Biochemist: Which surface does this 93-residue minibinder cover on its target, a DUF2274 domain-containing protein from Pseudomonadota?

The target sequence is: MVKLKLGPIEDDKPVKISVELSAAVHRDLTAYARIHASDTGLTHPMAIERLIGPMLERFMASDRGFRRG

The starting binder is: ANKIYRITFEVRGLDMSPDFLRRLLNRALAAFESPDDAVRRFREAGATPKLIANLAAYLAAGGKKKLSPQSLAKLALEALIVLGVMEFRRRNQ

Structural biologist: It covers an exposed strand and the neighbouring helices. The binder's first strand pairs with the target's backbone from Val15 to Ala23, while its first and fourth helices meet hydrophobic target residues such as Leu29, Ile52, Leu56 and Phe59. All structures and outcomes here are computed, not measured, so real binding may differ. Each trial is compared with the template, the best binder so far.

Biochemist: What happens with Phe9Tyr and Phe88Tyr?

Structural biologist: Predicted binding is essentially unchanged, so the start remains the template. On the binder's strand, Tyr9 trades contact with target Leu56 for Glu49. In the fourth helix, Tyr88 meets the same residues as phenylalanine.

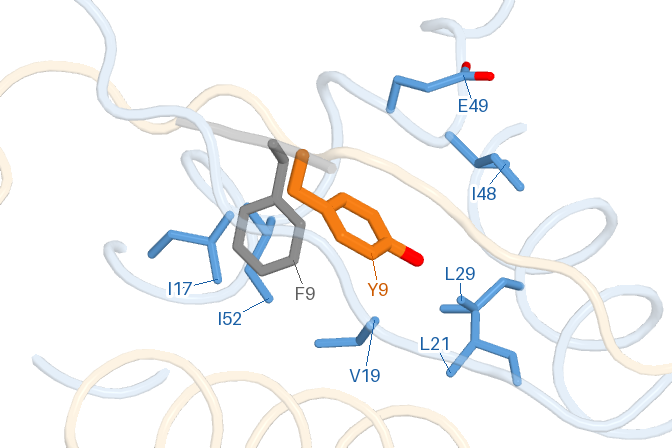
Phe9Tyr is shown with the old side chain gray, the new one orange, and target residues including Val19, Glu49 and Ile52 blue. Throughout, dashed lines are the polar contacts of just the one model drawn; the text counts only contacts that most of the models share.

Biochemist: And Phe9Val with Leu80Phe?

Structural biologist: The pair gives a predicted gain and becomes the template. Val9 keeps its strand pairing and touches target Ile52, but leaves Val19 and Leu56. In the fourth helix, Phe80 adds target Met55 to Leu56 and Phe59. Moving bulk from strand to helix may fit this hydrophobic surface better, though neither substitution is tested alone.

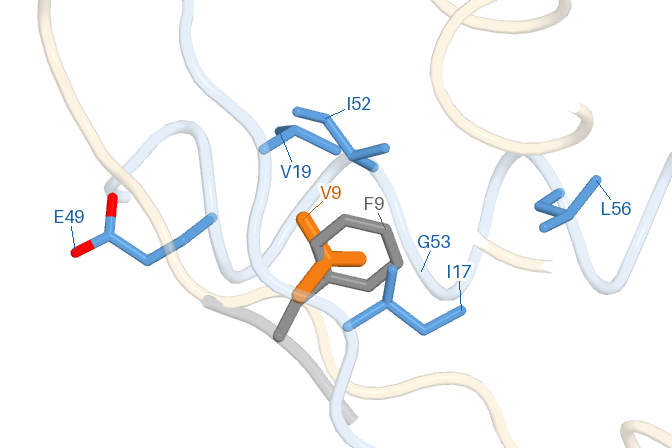
Phe9Val is shown with target Ile17, Val19, Ile52 and Leu56.

Biochemist: What about Ala1Ser and Lys3Glu?

Structural biologist: They are predicted to improve binding, and both carry forward. At the binder's tip, residue 1 still only grazes target Ala23, and residue 3 keeps its backbone hydrogen bond to it. These contacts do not explain the gain.

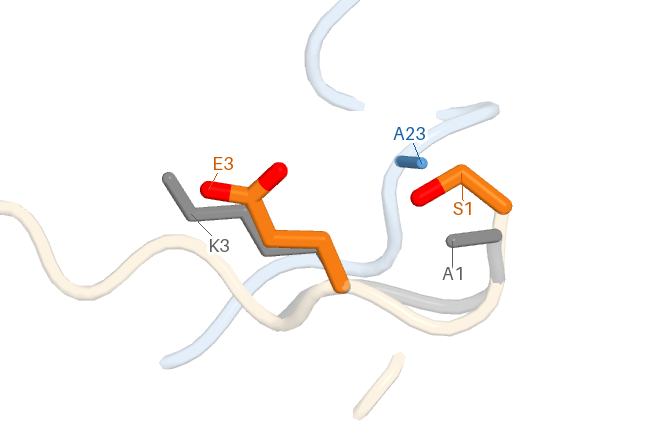
Ala1Ser and Lys3Glu appear beside target Ala23.

Biochemist: How do Glu10Ser and Gly46Asn fare?

Structural biologist: The predicted effect is negative, so the template stays. On the strand, Ser10 retains target Pro14 but loses Lys16, whose positive charge may suit the longer, acidic glutamate. Binder loop position 46 is peripheral either way, but could share the blame.

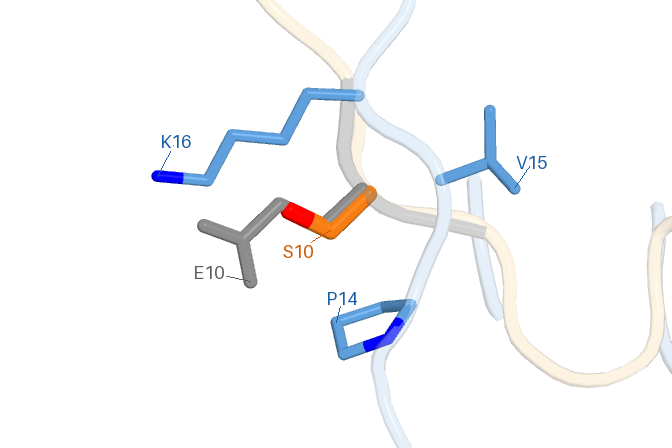
Glu10Ser is shown with target Pro14, Val15 and Lys16.

Biochemist: What follows from Ile4Val with Leu77Ile?

Structural biologist: A predicted loss, and neither is kept. Strand residue 4 still touches target Glu20, and residue 77 in the fourth helix still meets target Ile17 and Val19. Binder Thr8 loses a hydrogen bond to target Ser18. Isoleucine's branching near the backbone may suit the helix less well, but the cause is unclear.

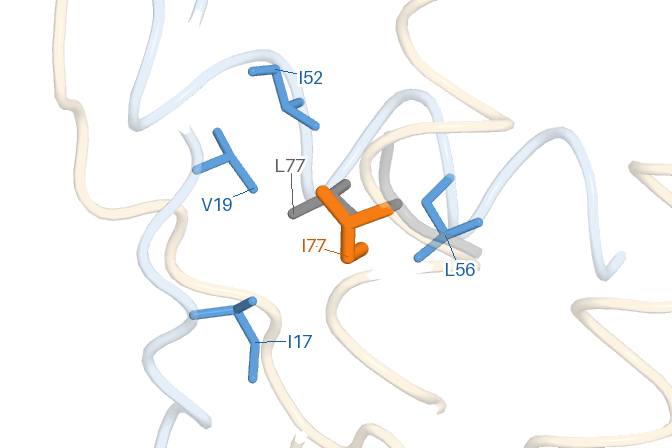
Leu77Ile appears with target Ile17, Val19, Ile52 and Leu56.

Biochemist: And Leu77Ala alone?

Structural biologist: It is predicted to impair binding, so leucine stays. Alanine reaches target Ile17 but no longer Val19. Although binder Ile81 picks up Val19, leucine probably fills the space against the target's strand better.

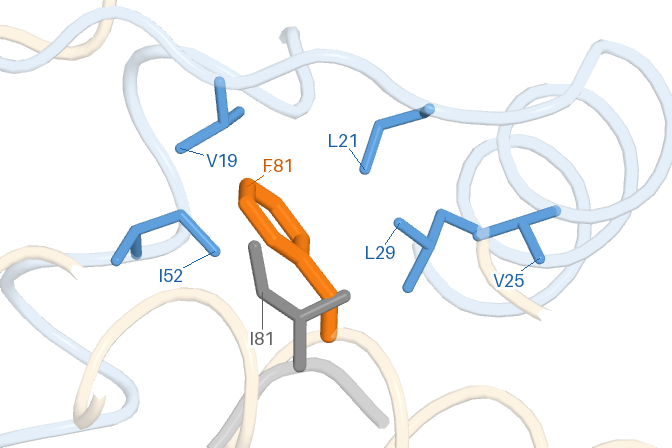
Ile81Phe is shown with target Val19, Leu21, Leu29 and Ile52.

Biochemist: Setting Leu77Ala aside for a moment, what does the trial that precedes it, Tyr5Ser with Ile81Phe, do?

Structural biologist: It brings a large predicted loss and is dropped. Ser5 preserves strand pairing but gives up tyrosine's packing against target Ala23 and His26. In the fourth helix, Phe81 adds target Val19 and Leu29, while binder Lys74 loses its salt bridge to target Glu20. Lost packing at one site and crowding at the other could both contribute.

Biochemist: Returning to Leu77Ala, does anything else shift?

Structural biologist: Binder Thr8 loses its hydrogen bond to target Ser18, as in the trial with isoleucine at position 77.

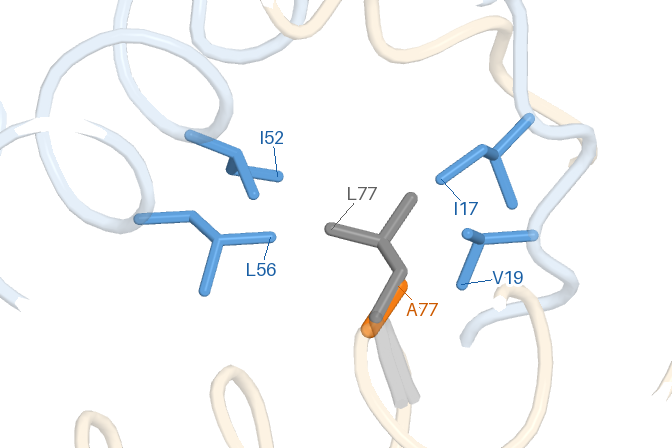
Leu77Ala is shown with target Ile17, Val19, Ile52 and Leu56.

Biochemist: What does Ala28Leu do?

Structural biologist: Its predicted effect is positive, and it joins the template. Alanine in the first helix has no stable target contact, whereas leucine reaches target Phe59, plausibly burying more of that ring. Binder Leu24 also gains target Leu56. The bond from binder Thr8 to target Ser18 disappears here too, so it seems dispensable.

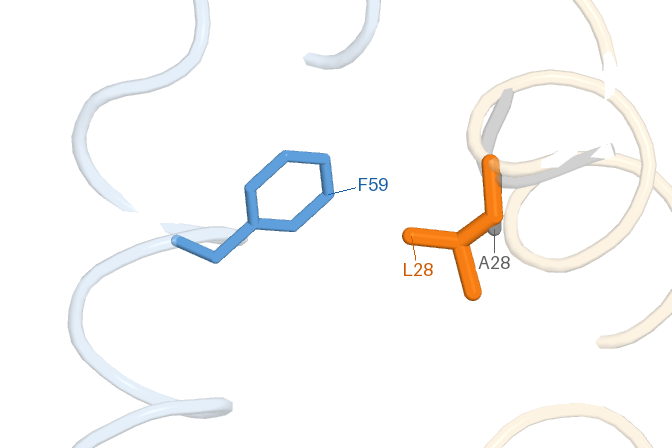
Ala28Leu appears beside target Phe59.

Biochemist: And its neighbour, Arg27Tyr?

Structural biologist: Predicted binding holds level, and arginine stays. Tyrosine keeps contact with target Phe59, Gly65 and Phe66, replacing the salt bridge to Asp63 with hydrogen bonds to Asp63 and the Phe66 backbone. The exchange appears roughly even.

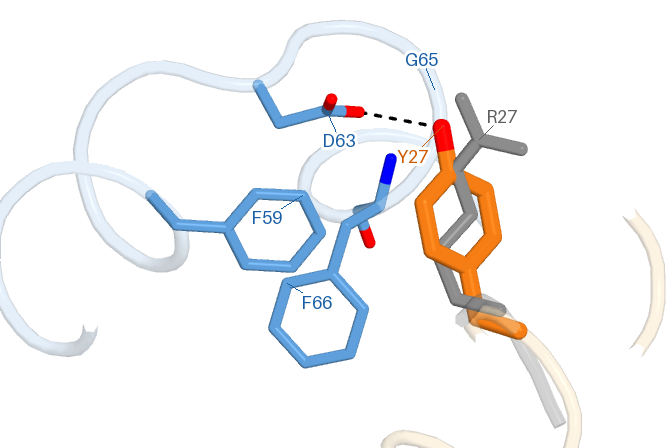
Arg27Tyr is shown with target Phe59, Asp63, Gly65 and Phe66.

Biochemist: What about Leu28Lys with Ile81Phe?

Structural biologist: That pair is predicted to impair binding and is set aside. Lys28 still touches target Phe59, but brings a charge to a hydrophobic patch. Phe81 adds target Val19 and Met55, while binder Val11, Arg12 and Leu14 lose contacts. Both trials containing Phe81 fare worse, suggesting excess bulk, though neither isolates it.

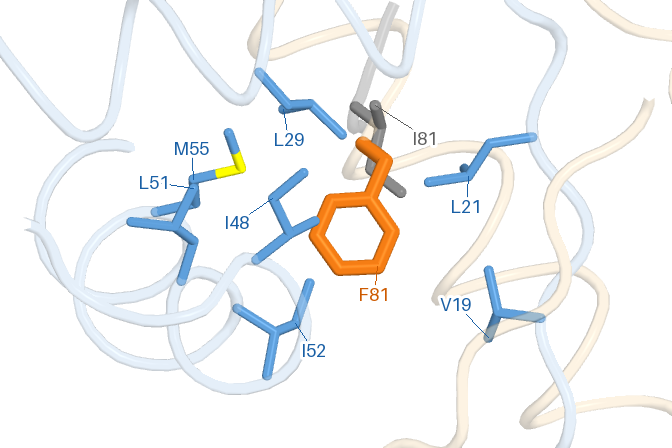
Ile81Phe appears with target Val19, Leu21, Leu29, Ile52 and Met55.

Biochemist: How do Arg12Lys and Lys50Glu compare?

Structural biologist: The predicted effect is neutral, leaving the template unchanged. In the loop, Lys12 retains the hydrogen bond to target Glu57, which uses the binder's backbone. In the third helix, Glu50 replaces a salt bridge to target Glu20 with a nearby like charge, so that bridge seems to matter little.

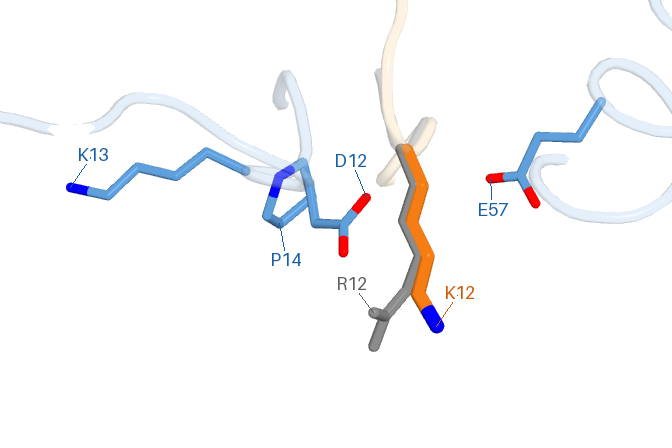
Arg12Lys is shown with target Asp12, Pro14 and Glu57.

Biochemist: And Thr48Arg with Gly84Ala?

Structural biologist: There is no clear predicted change, and neither carries forward. Loop residue Arg48 forms a salt bridge with target Glu20 as binder Lys50 loses its own, perhaps merely swapping partners. Ala84, in the fourth helix, only brushes target Met55.

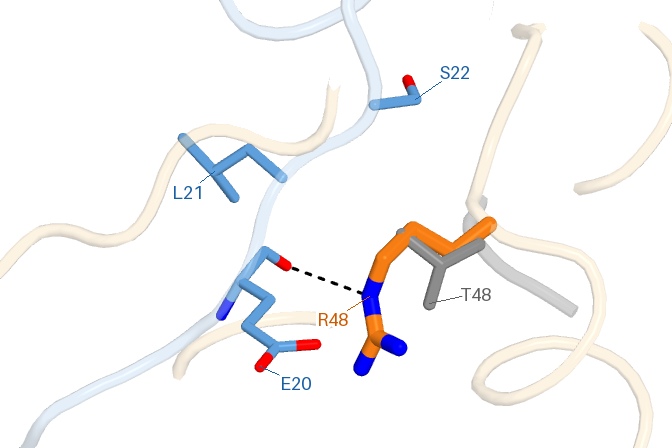
Thr48Arg appears with target Glu20, Leu21 and Ser22.

Biochemist: What comes of Thr8Asp?

Structural biologist: Predicted binding is about the same, so threonine remains. Aspartate keeps this strand position against target Lys16 and restores a hydrogen bond to Ser18. That bond may offer little over hydrogen bonding to water.

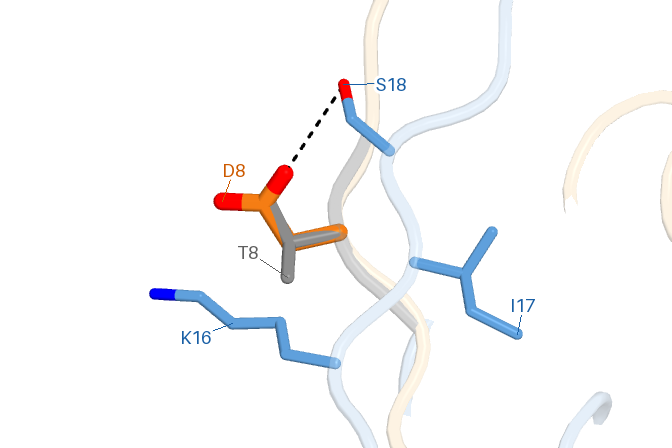
Thr8Asp is shown with target Lys16, Ile17 and Ser18.

Biochemist: What about Leu24Trp with Phe88Tyr?

Structural biologist: This is a predicted loss, and the template stands. In the first helix, Trp24 keeps target Leu56, Met60 and Phe66 but loses Phe59. Binder Tyr88 loses target Ala31. Its presence in an earlier neutral pair points tentatively to the bulky tryptophan.

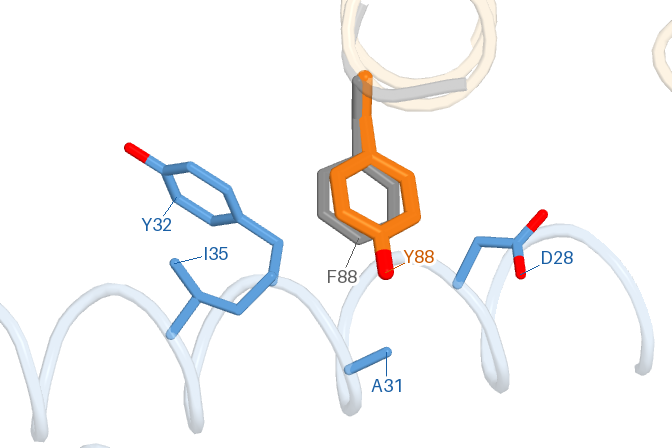
Phe88Tyr appears with target Asp28, Ala31, Tyr32 and Ile35.

Biochemist: And Tyr5His with Glu78Met?

Structural biologist: Neither gain nor loss is predicted, so both are left out. Unlike serine, His5 preserves packing against target Ala23 and His26, suggesting that a ring suits this site. In the fourth helix, Met78 trades a hydrogen bond to the target's Glu20 backbone for contact with Leu21.

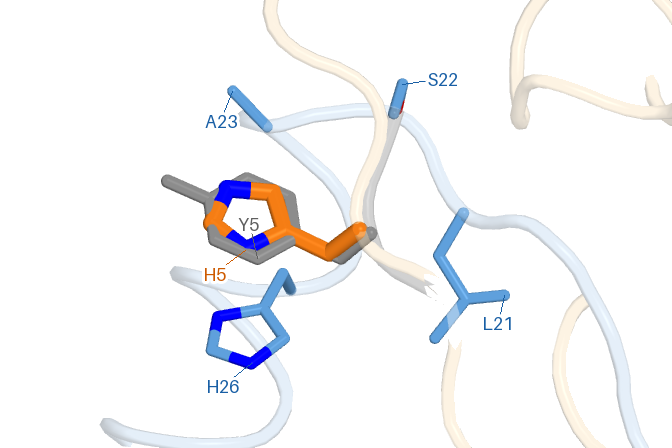
Tyr5His is shown with target Leu21, Ala23 and His26.

Biochemist: How does Thr8Met with Arg27Tyr fare?

Structural biologist: Predicted binding hardly moves, and the template is retained. Met8 extends from target Lys16 to Ile17 and Ser18, while Tyr27 again exchanges a salt bridge for hydrogen bonds. Binder Ile7 and Leu24 lose some packing, which may offset the additions.

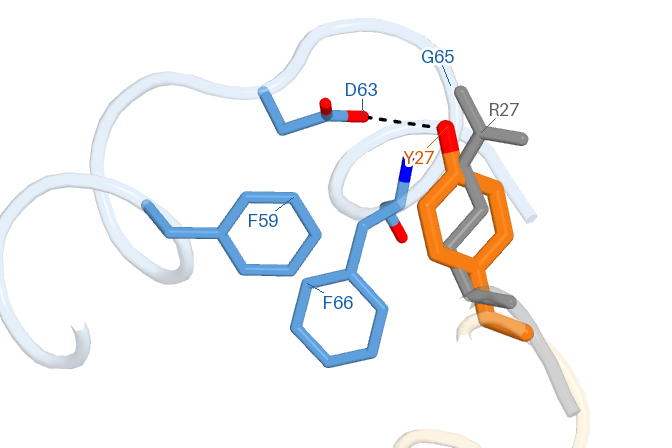
Arg27Tyr appears with target Phe59, Asp63, Gly65 and Phe66.

Biochemist: What happens with Arg27Leu and Phe80Ile?

Structural biologist: The predicted effect is negative, and neither is adopted. Leu27 cannot form the salt bridge to target Asp63 and loses Gly65, while Ile80 no longer reaches target Phe59. Either change could be responsible.

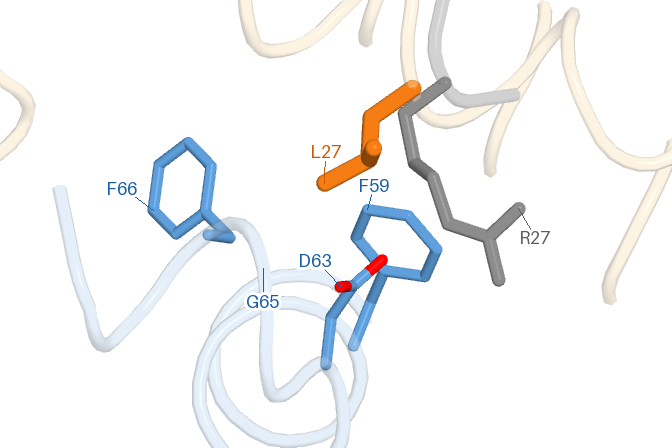
Arg27Leu is shown with target Phe59, Asp63, Gly65 and Phe66.

Biochemist: Which design ranks best overall?

Structural biologist: The one carrying Ala1Ser, Lys3Glu, Phe9Val, Ala28Leu and Leu80Phe, with a large predicted gain over the start and a confidently modelled interface.

Its sequence is: SNEIYRITVEVRGLDMSPDFLRRLLNRLLAAFESPDDAVRRFREAGATPKLIANLAAYLAAGGKKKLSPQSLAKLALEAFIVLGVMEFRRRNQ

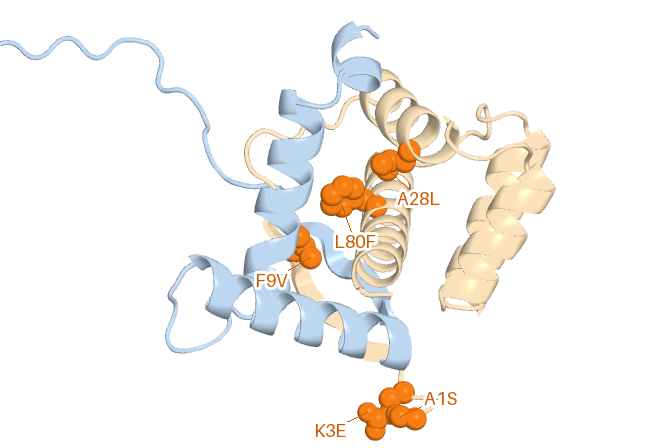
The whole complex shows the target in pale blue and the binder in pale orange, with side chains that differ from the start as orange spheres.

Biochemist: So what does this target want from a binder?

Structural biologist: The predictions favor a strand paired with the target's exposed backbone, backed by closely fitting hydrophobic side chains. Binder Leu24, Leu28 and Phe80 surround target Phe59, with the clearest evidence for Leu28, and Phe80 is favored in company with the small Val9. Binder Leu77 and Ile81 cover the target strand's hydrophobic face, while Val85 and Phe88 lie along the adjoining target helix. A ring appears to suit binder position 5, glutamate position 10, and a long side chain able to bond with target Asp63 position 27. Binder Ser1 and Glu3 are favored together, for unclear reasons.

The predictions argue against shrinking binder Leu77 and, less certainly because those substitutions come in pairs, against more bulk at 24 or 81, a charge at 28, or removing the rings at 5 and 80. Extra polar contacts to target Ser18 or Glu20 bring no clear predicted benefit.